# Reading a minibinder interface on an Alienimonas BON domain

The surface this binder covers has three parts: the exposed side of a helix, a neighboring strand, and nearby loops, which together offer a mix of polar, charged and hydrophobic groups. The target is a BON domain protein from Alienimonas, possibly one domain of a larger chain, and the binder is an 85-residue miniprotein.

Target sequence: MAAAAFLLDRPHANLAQDLHRRASGALASSSHFRTQPVFCTVENTDEGDAVVLSGAVPSWHHKQLAQQAVMGALGRSGAFVRNRLTVAAR

Starting binder: MKERLKEILENFKENVEHGTPEDIEYQFNSIQFGKNPKGEGYKVESKEDVEIILEFVSKLEPKTEEDEKVLEKIKEKLKEVIESF

Here is the predicted structure of the unmutated complex.
């Protein structure tokens, strides 16, 4: 029946929630981003899940720090970071 | 081109255009090379992909002599990685 096809195993849904939690937690724990929110979403790609960073940061260094924090939190998950943060002009 | 590889190349370009020598070096150090990489970071598991990275990095125009020195070190390390495959 079509219901079984609808309920096909979706391992990426649980992994995506876990990746989002890890990435959000790493950013929330960093004092660098307490007042400058960095948003993350998880996208499934042909090569696995990508954690996409978005928002604005005050410097290029902050952009790198956000990527470092999230990459460390992803560990050996196989996911990668797609850094789409912008550096805000003053 | 693979999404991971595309992200690596764009990160190098952005770091060379906008970053410090430390930022450029961070990008290189964030890559795990070889079959079955065991660490954290962007996984690059084929010799062909490392060769693509080397060619791309070789075409980047450093802003300063300090950036250029870091890029030269990175290129030498990439050549060593290619030889280790």
């Amino acid at each position: 029946m079509a219901a079984a096809a609808f309920l096909l195993d979706r391992p990426h849904a649980n992994l995506a929630q876990d990746l989002h939690r890890r990435a959000s937690g790493a950013l929330a724990s960093s004092s660098h981003f307490r007042t400058q929110p960095v948003f993350c979403t998880v996208e499934n790609t042909d090569e696995g899940d990508a954690v996409v960073l978005s928002g604005a940061v005050p410097s290029w260094h902050h952009k790198q720090l956000a990527q470092q924090a999230v990459m460390g939190a992803l560990g050996r998950s196989g996911a990668f970071v797609r850094n789409r943060l912008t550096v805000a002009a003053r | 081109m693979k999404e991971r590889l595309k992200e690596i190349l764009e990160n190098f370009k952005e770091n060379v255009e906008h970053g410090t020598p430390e930022d450029i070096e961070y990008q290189f150090n964030s890559i795990q090379f070889g079959k079955n990489p065991k660490g954290e970071g962007y996984k690059v598991e084929s010799k062909e992909d490392v060769e693509i990275i080397l060619e791309f990095v070789s075409k980047l125009e450093p802003k300063t002599e300090e950036d250029e020195k870091v890029l030269e070190k990175i290129k030498e390390k990439l050549k060593e990685v290619i030889e280790s495959f």

Every structure here is computed, and every statement about binding is inferred from those predictions, with nothing measured. Each candidate adds substitutions to the working design, the best one so far, and is compared with it. Substitutions always refer to the binder.

## Glu7Tyr/Asn11Ser/Tyr26Glu

In the binder's first helix, Glu7 lies against target Arg82 and forms a salt bridge with Arg84, while Asn11 grazes target Gln67. Tyr26, in the second helix, rests on target Gln68.

The candidate is predicted to diminish binding, and the model cannot place it reliably. Losing the acid beside the target's arginines is a plausible cause, though the substitutions cannot be separated.

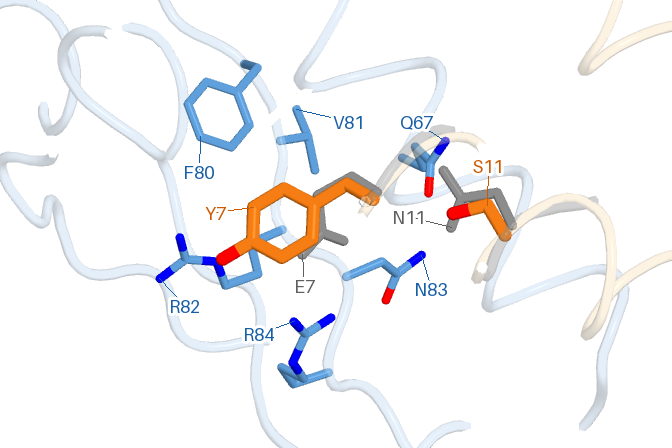
Glu7Tyr and Asn11Ser are overlaid on the earlier pose near target Gln67, Arg82 and Arg84, with old side chains gray, new ones orange and target residues blue. The close-ups each come from a single predicted structure, whose polar contacts are dashed; a bond that most other predictions lack is treated as absent in the text.

## Asn15Asp/Glu51Lys

Asn15, in the first helix, hydrogen-bonds to target Gln64. Glu51, in the third, has no lasting contact with the target.

By the model, this pair is less likely to bind, and no dependable pose emerges. Aspartate can still accept a hydrogen bond from glutamine, so the contacts do not explain the result.

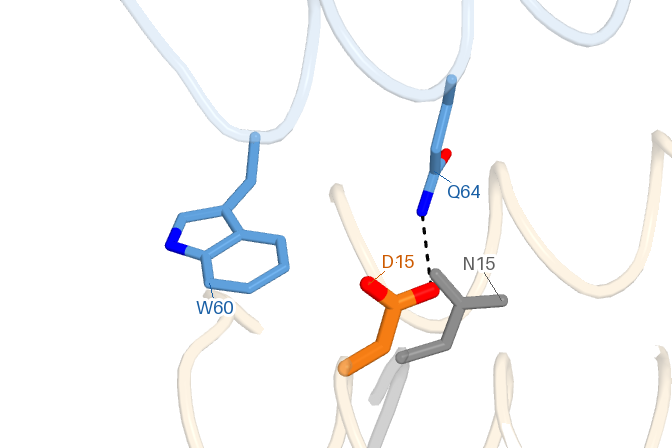
Asn15Asp is shown with target Trp60 and Gln64.

## Glu3Lys/Glu14Val

Both glutamates belong to the first helix. Glu3 pairs with target Arg82, touches Glu47 and Phe80, and hydrogen-bonds to Glu47 through its backbone. Glu14 leans on target Trp60 and pairs with Lys63.

Predicted binding falls, with the binder's position left uncertain. Neither replacement can keep its salt bridge, and Lys3 would put a positive charge beside an arginine, which probably adds to the cost.

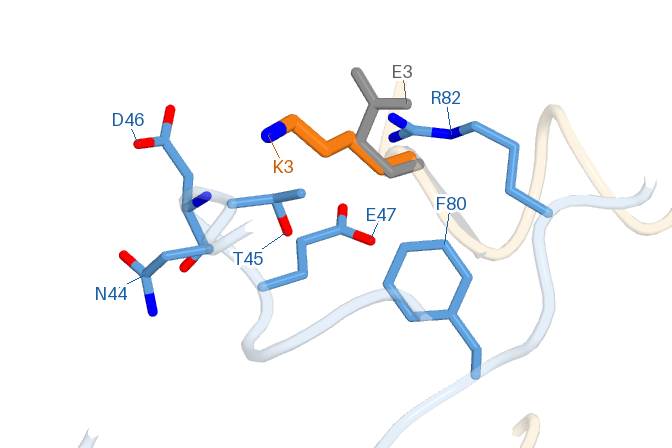
Glu3Lys is overlaid on the earlier pose near target Glu47, Phe80 and Arg82.

## Glu7Met/Asp23Thr/Tyr26Thr

Glu7 is the partner of target Arg84. In the second helix, Asp23 touches target Gln64 and Tyr26 touches Gln68.

The model rates this candidate less likely to bind and settles on no clear arrangement. Methionine offers length without charge, so the missing salt bridge is again a suspect, as is the change at 23.

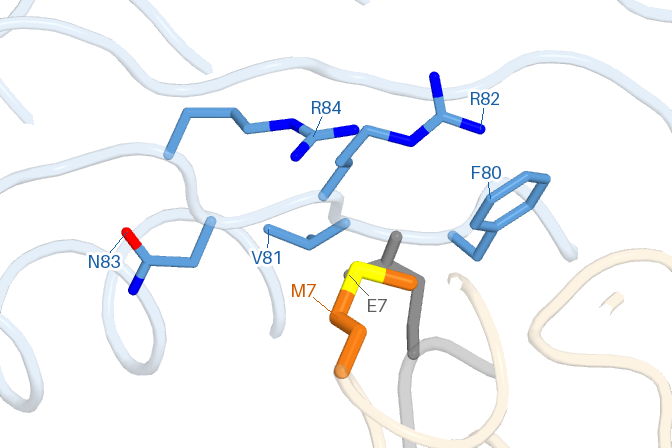
Glu7Met is shown beside target Phe80, Arg82 and Arg84.

## Glu7Asn/Asn15Asp/Tyr26His

The outgoing residues span the site: Glu7 meets target Arg82 and Arg84, Asn15 bonds to Gln64, and Tyr26 covers Gln68.

Together the substitutions are predicted to diminish binding, and the complex is too uncertain to read. Asparagine is shorter than glutamate and neutral, so polarity alone may not be enough at position 7.

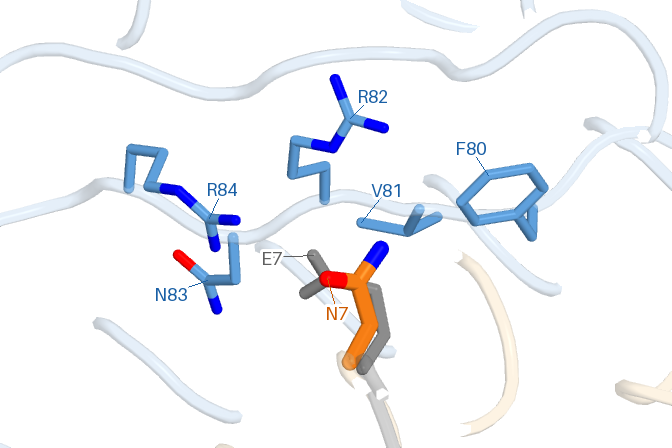
Glu7Asn is overlaid on the earlier pose by target Arg82 and Arg84.

## Tyr26Thr/Ser30Leu/Glu40Lys

Tyr26 rests on target Gln68, while Ser30, a turn further along the helix, makes no consistent contact. Glu40 sits in a loop against target Gly75.

This combination is predicted to boost binding and becomes the working design. Thr26 still touches Gln68, Lys40 still touches Gly75, and the backbone of binder Asp23 gains a hydrogen bond to Gln64. Leu30 now reaches target Gln67 and Met71. Burying leucine against a methionine is an appealing explanation, although no candidate tests it alone.

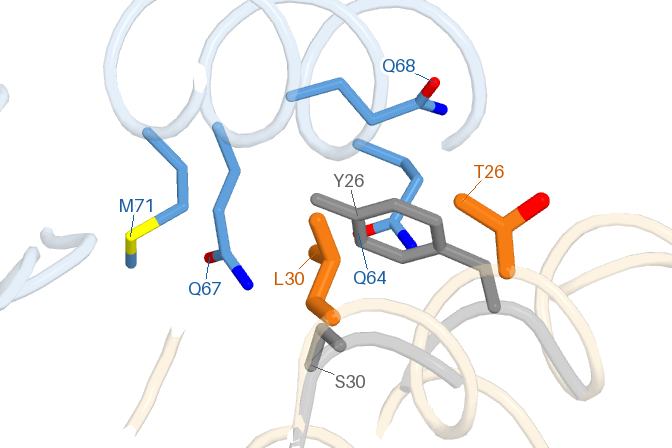
Tyr26Thr and Ser30Leu are shown facing target Gln64, Gln67, Gln68 and Met71.

## Glu14Trp/Thr26Ser/Leu30His

Glu14 contacts target Trp60 and Lys63, Thr26 contacts Gln68, and Leu30 lies over Gln67 and Met71.

The model finds this candidate far less likely to bind and gives it no trustworthy pose. Tryptophan cannot form the salt bridge to Lys63, while serine and histidine make the second helix's face more polar. Either effect could contribute.

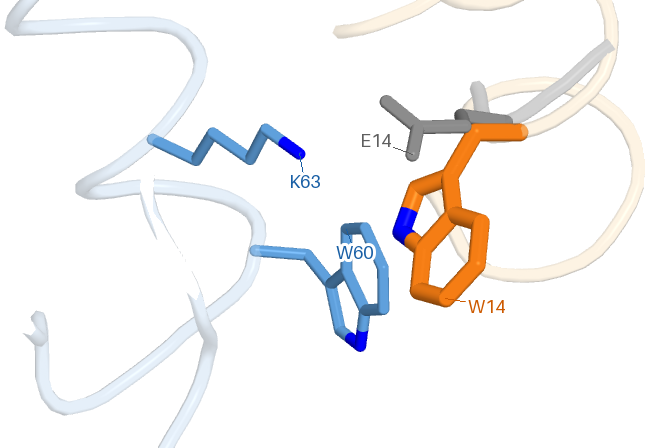
Glu14Trp is overlaid on the earlier pose next to target Trp60 and Lys63.

## Phe12Leu/Pro37Ala/Lys43Gln

Phe12 is in the first helix, and Pro37 and Lys43 are in the loop after the second. None holds a steady contact with the target.

Predicted binding improves, and all three are carried forward. Ala37 only brushes target Arg76, and the other two stay out of contact, but the loop engages differently. Binder Asn36 gains a backbone hydrogen bond to Arg76, Gly39 bonds backbone to backbone with target Gly78, and Lys40 trades Gly75 for Arg76. Binder Gln27 loses a hydrogen bond to Gln67. Removing proline may let the loop settle better, though its share is not isolated.

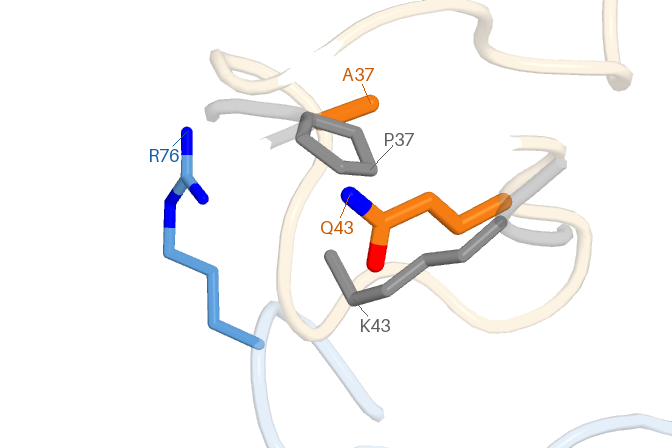
Lys43Gln and Pro37Ala are shown with target Arg76.

## His18Lys/Asn36Thr/Tyr42Gln

His18, in the first helix, sits against target Trp60, and the backbone of Asn36 bonds to Arg76. The loop's Tyr42 lies on target Gln67, Met71 and Phe80, and hydrogen-bonds to Gln67 and the Val81 backbone.

A large drop in binding is predicted, with no reliable placement. Tyrosine's ring and hydroxyl suit this mixed patch between helix and strand, and glutamine probably cannot cover it. Losing the ring beside Trp60 may matter too.

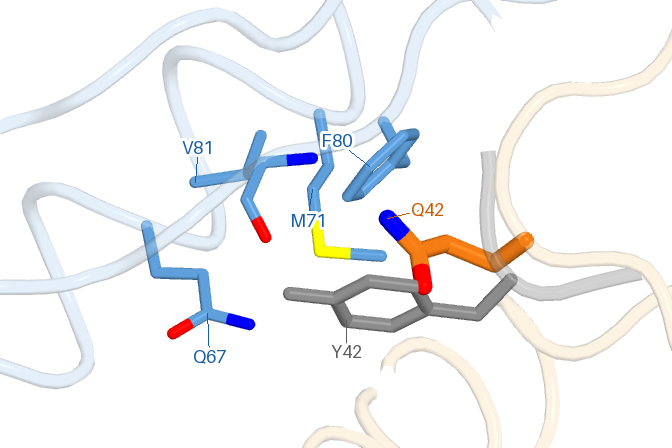
Tyr42Gln is shown among target Gln67, Met71, Phe80 and Val81.

## Arg4Trp/His18Ile/Thr26Ser

Arg4, early in the first helix, rests on target Phe80, hydrogen-bonds to the backbones of Glu47 and Gly78, and also bonds to Glu47 through its own backbone. His18 touches target Trp60 and Thr26 touches Gln68.

This set is much less likely to bind, by the model, and its pose is unresolved. Tryptophan might cover Phe80 but is unlikely to reproduce arginine's spread of hydrogen bonds.

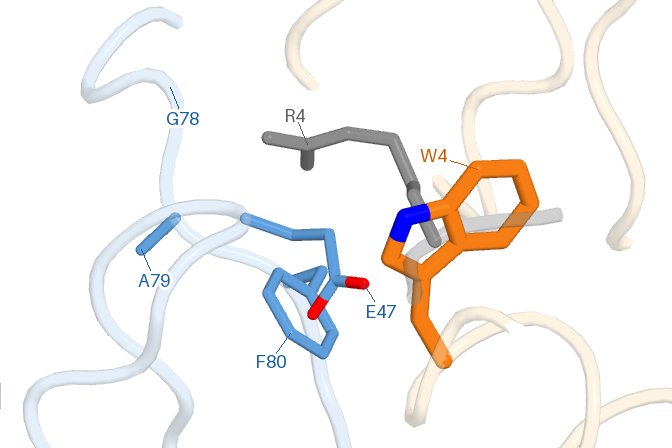
Arg4Trp is shown near target Glu47, Gly78 and Phe80.

## Glu55Asp/Glu68Lys

These glutamates sit in the binder's third and fourth helices, without persistent target contacts.

The pair is predicted to diminish binding. Neither new residue engages the target, yet binder Asp23 and Asn36 lose their backbone hydrogen bonds and Leu30 leaves Gln67, while Gln27 gains a bond to target Gln64. The effect appears indirect, and the contacts do not reveal its origin.

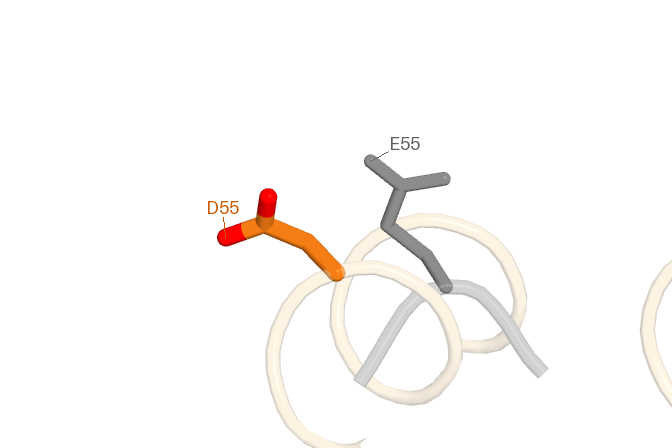
Glu55Asp is shown with no target residue close enough to draw.

## Asn15Gln/His18Ala/Asp23Thr

Asn15 and the backbone of Asp23 both hydrogen-bond to target Gln64, and His18 lies against Trp60.

Modelled binding drops sharply, and no convincing complex forms. Alanine gives up most of the surface available to Trp60, while a longer amide at 15 and a branched side chain at 23 could disturb the fit around Gln64.

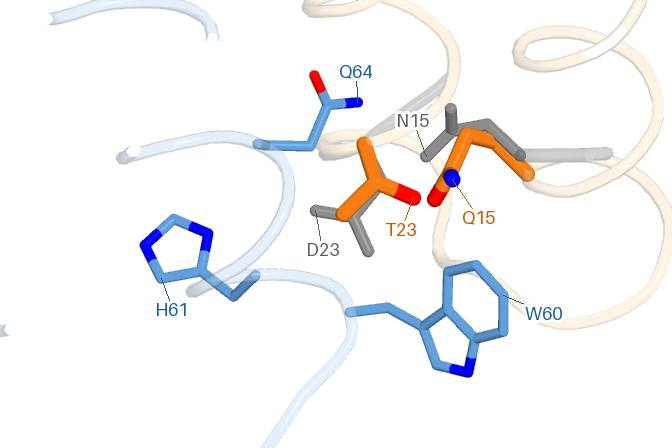
Asp23Thr and Asn15Gln are overlaid on the earlier pose near target Trp60, His61 and Gln64.

## Asn15Asp/Gln32Ser

Asn15 bonds to target Gln64, whereas Gln32, in a loop, has no regular target partner.

The model considers this candidate more likely to bind, making it the working design. Asp15 keeps the hydrogen bond and Ser32 stays out of contact, so the gain has no evident explanation at the interface. Asp15 also appears in two earlier losing candidates, a reminder that a group's outcome is no verdict on each member.

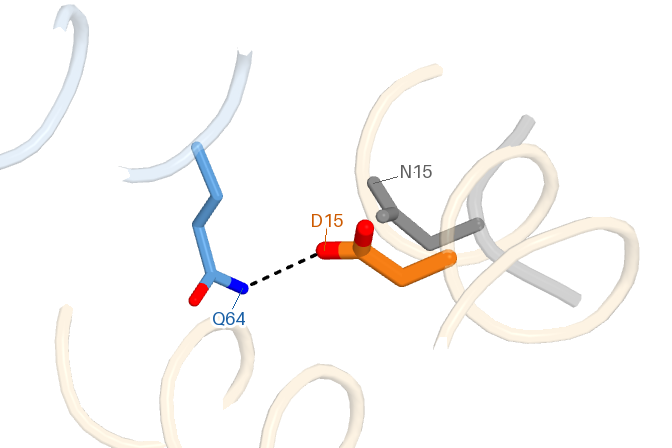
Asn15Asp is shown beside target Gln64.

## Lys2Glu/Arg4Val/Gln27Asn

Lys2, at the start of the chain, skims target Glu47. Arg4 forms a salt bridge with Glu47 here, alongside its hydrogen bonds and its contact with Phe80. Gln27, in the second helix, lightly touches target Gln64 and Gln67.

These substitutions are predicted to diminish binding greatly, leaving the pose in doubt. Valine lacks arginine's reach and side-chain donors, and Glu2 adds an acid near Glu47, so this end probably loses its complementarity.

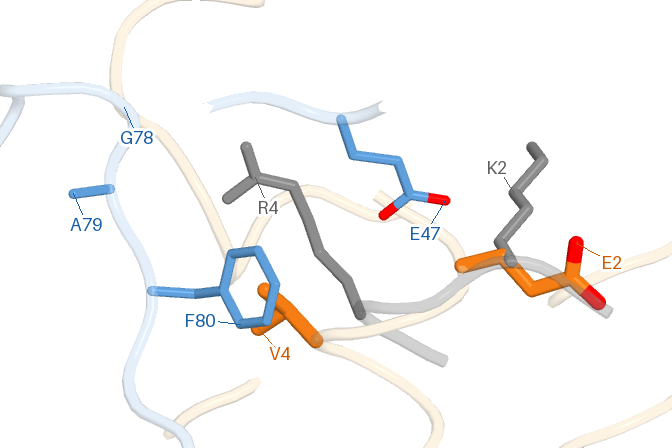
Arg4Val and Lys2Glu are overlaid on the earlier pose by target Glu47, Gly78 and Phe80.

## Asp23Gln/Glu51Lys/Thr64Ser

Asp23 now hydrogen-bonds to target His61 and touches Gln64, to which its backbone also bonds. Binder Glu51 and the loop residue Thr64 have no steady contacts.

A boost in binding is predicted, and the working design takes all three. Gln23 keeps the Gln64 interactions, rests against His61 in place of bonding to it, and hydrogen-bonds to the backbone of target Trp60. Glutamine's extra length and donor amide plausibly help. Lys51 and Ser64 remain out of contact, though indirect contributions are possible.

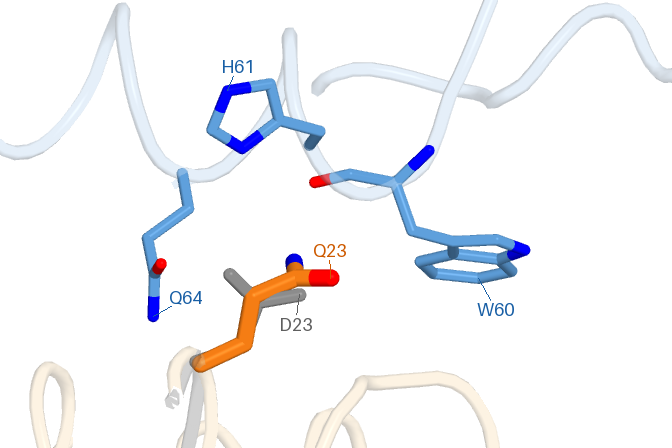
Asp23Gln is shown with target Trp60, His61 and Gln64.

## Gln23Lys/Leu30Asn/Asn36Gln

Gln23 engages target Trp60, His61 and Gln64. Leu30 lies on target Gln67, and the backbone of Asn36 bonds to Arg76.

By the model, binding becomes far less likely, and the binder finds no secure position. Lysine replaces a neutral amide with a positive charge near target His61 and Lys63, and asparagine removes leucine's hydrophobic surface. Both are plausible costs.

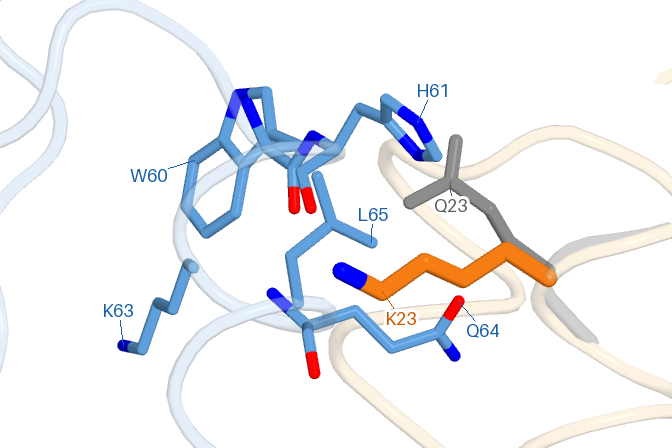
Gln23Lys is overlaid on the earlier pose near target Trp60, His61, Lys63 and Gln64.

## Gln23Leu/Lys38Gln

Gln23 bonds to the target's Trp60 backbone and nestles against His61 and Gln64. The loop's Lys38 bonds to target Arg76 through its backbone.

Predicted binding falls steeply, without an interpretable pose. Leucine is about glutamine's size but has no side-chain hydrogen bonding. Since a backbone bond at 38 could in principle survive substitution, position 23 is the likelier cause.

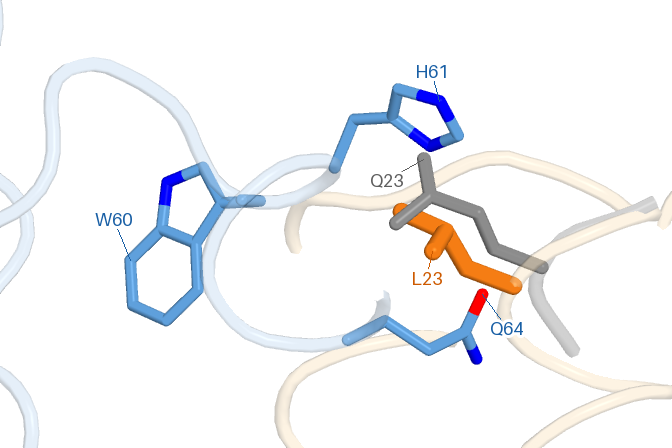
Gln23Leu is overlaid on the earlier pose beside target Trp60, His61 and Gln64.

## Arg4Lys/Glu7Asn/Lys40Asn

Arg4 contacts target Glu47, Gly78 and Phe80. Glu7 lies against target Phe80 and Arg82 and pairs with Arg84. Lys40 touches target Arg76 despite their like charges.

The candidate is predicted to diminish binding severely and cannot be placed with confidence. Lysine keeps the charge at 4 but lacks arginine's flat, branched donor group, and Asn7 gives up the salt bridge. Any relief of repulsion at 40 appears insufficient to compensate.

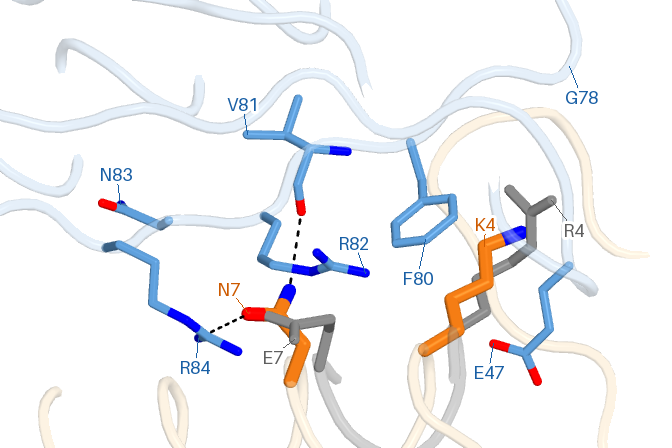
Arg4Lys and Glu7Asn are shown near target Glu47, Gly78, Phe80, Arg82 and Arg84.

## The resulting design and the target's preferences

The best design overall carries Tyr26Thr/Ser30Leu/Glu40Lys, Phe12Leu/Pro37Ala/Lys43Gln, Asn15Asp/Gln32Ser and Asp23Gln/Glu51Lys/Thr64Ser. It is far more likely to bind than the start, by the model, and its interface is predicted with confidence.

Final binder: MKERLKEILENLKEDVEHGTPEQIETQFNLISFGKNAKGKGYQVESKEDVKIILEFVSKLEPKSEEDEKVLEKIKEKLKEVIESF

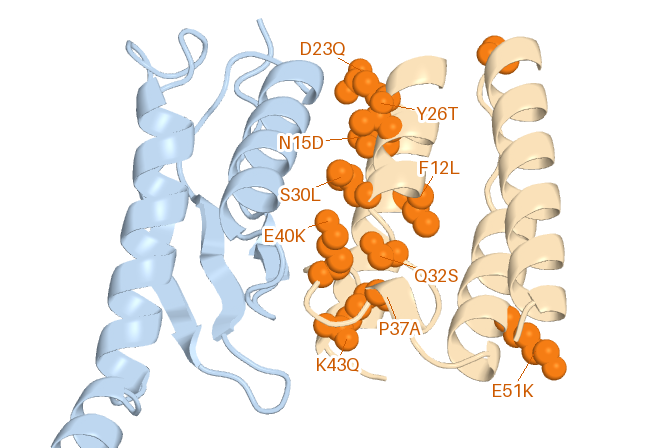
The whole final complex shows the target in pale blue, the binder in pale orange, and side chains that differ from the start as orange spheres.

Because substitutions come in groups, the preferences at individual positions are inferences. Along the target's strand, the predictions favor binder glutamates at 3 and 7 facing Arg82 and Arg84, with arginine at 4 spanning Glu47, Gly78 and Phe80. Tyrosine at 42 links the strand to target Gln67 and Met71.

Along the target's helix, they favor binder Glu14 against Lys63, the His18 ring against Trp60, and a short hydrogen-bonding residue at 15 for Gln64. Glutamine at 23 reaches the Trp60 backbone, threonine suffices at 26 beside Gln64 and Gln68, Gln27 bonds to Gln67, and hydrophobic Leu30 rests on it. The binder's loop at 36 to 39 holds target Arg76 to Gly78 through backbone hydrogen bonds, so its shape probably matters.

The predictions argue against neutralizing or reversing the salt-bridging glutamates, replacing Arg4 even with lysine, removing the rings at 18 and 42, putting threonine, lysine or leucine at 23, and making position 30 polar.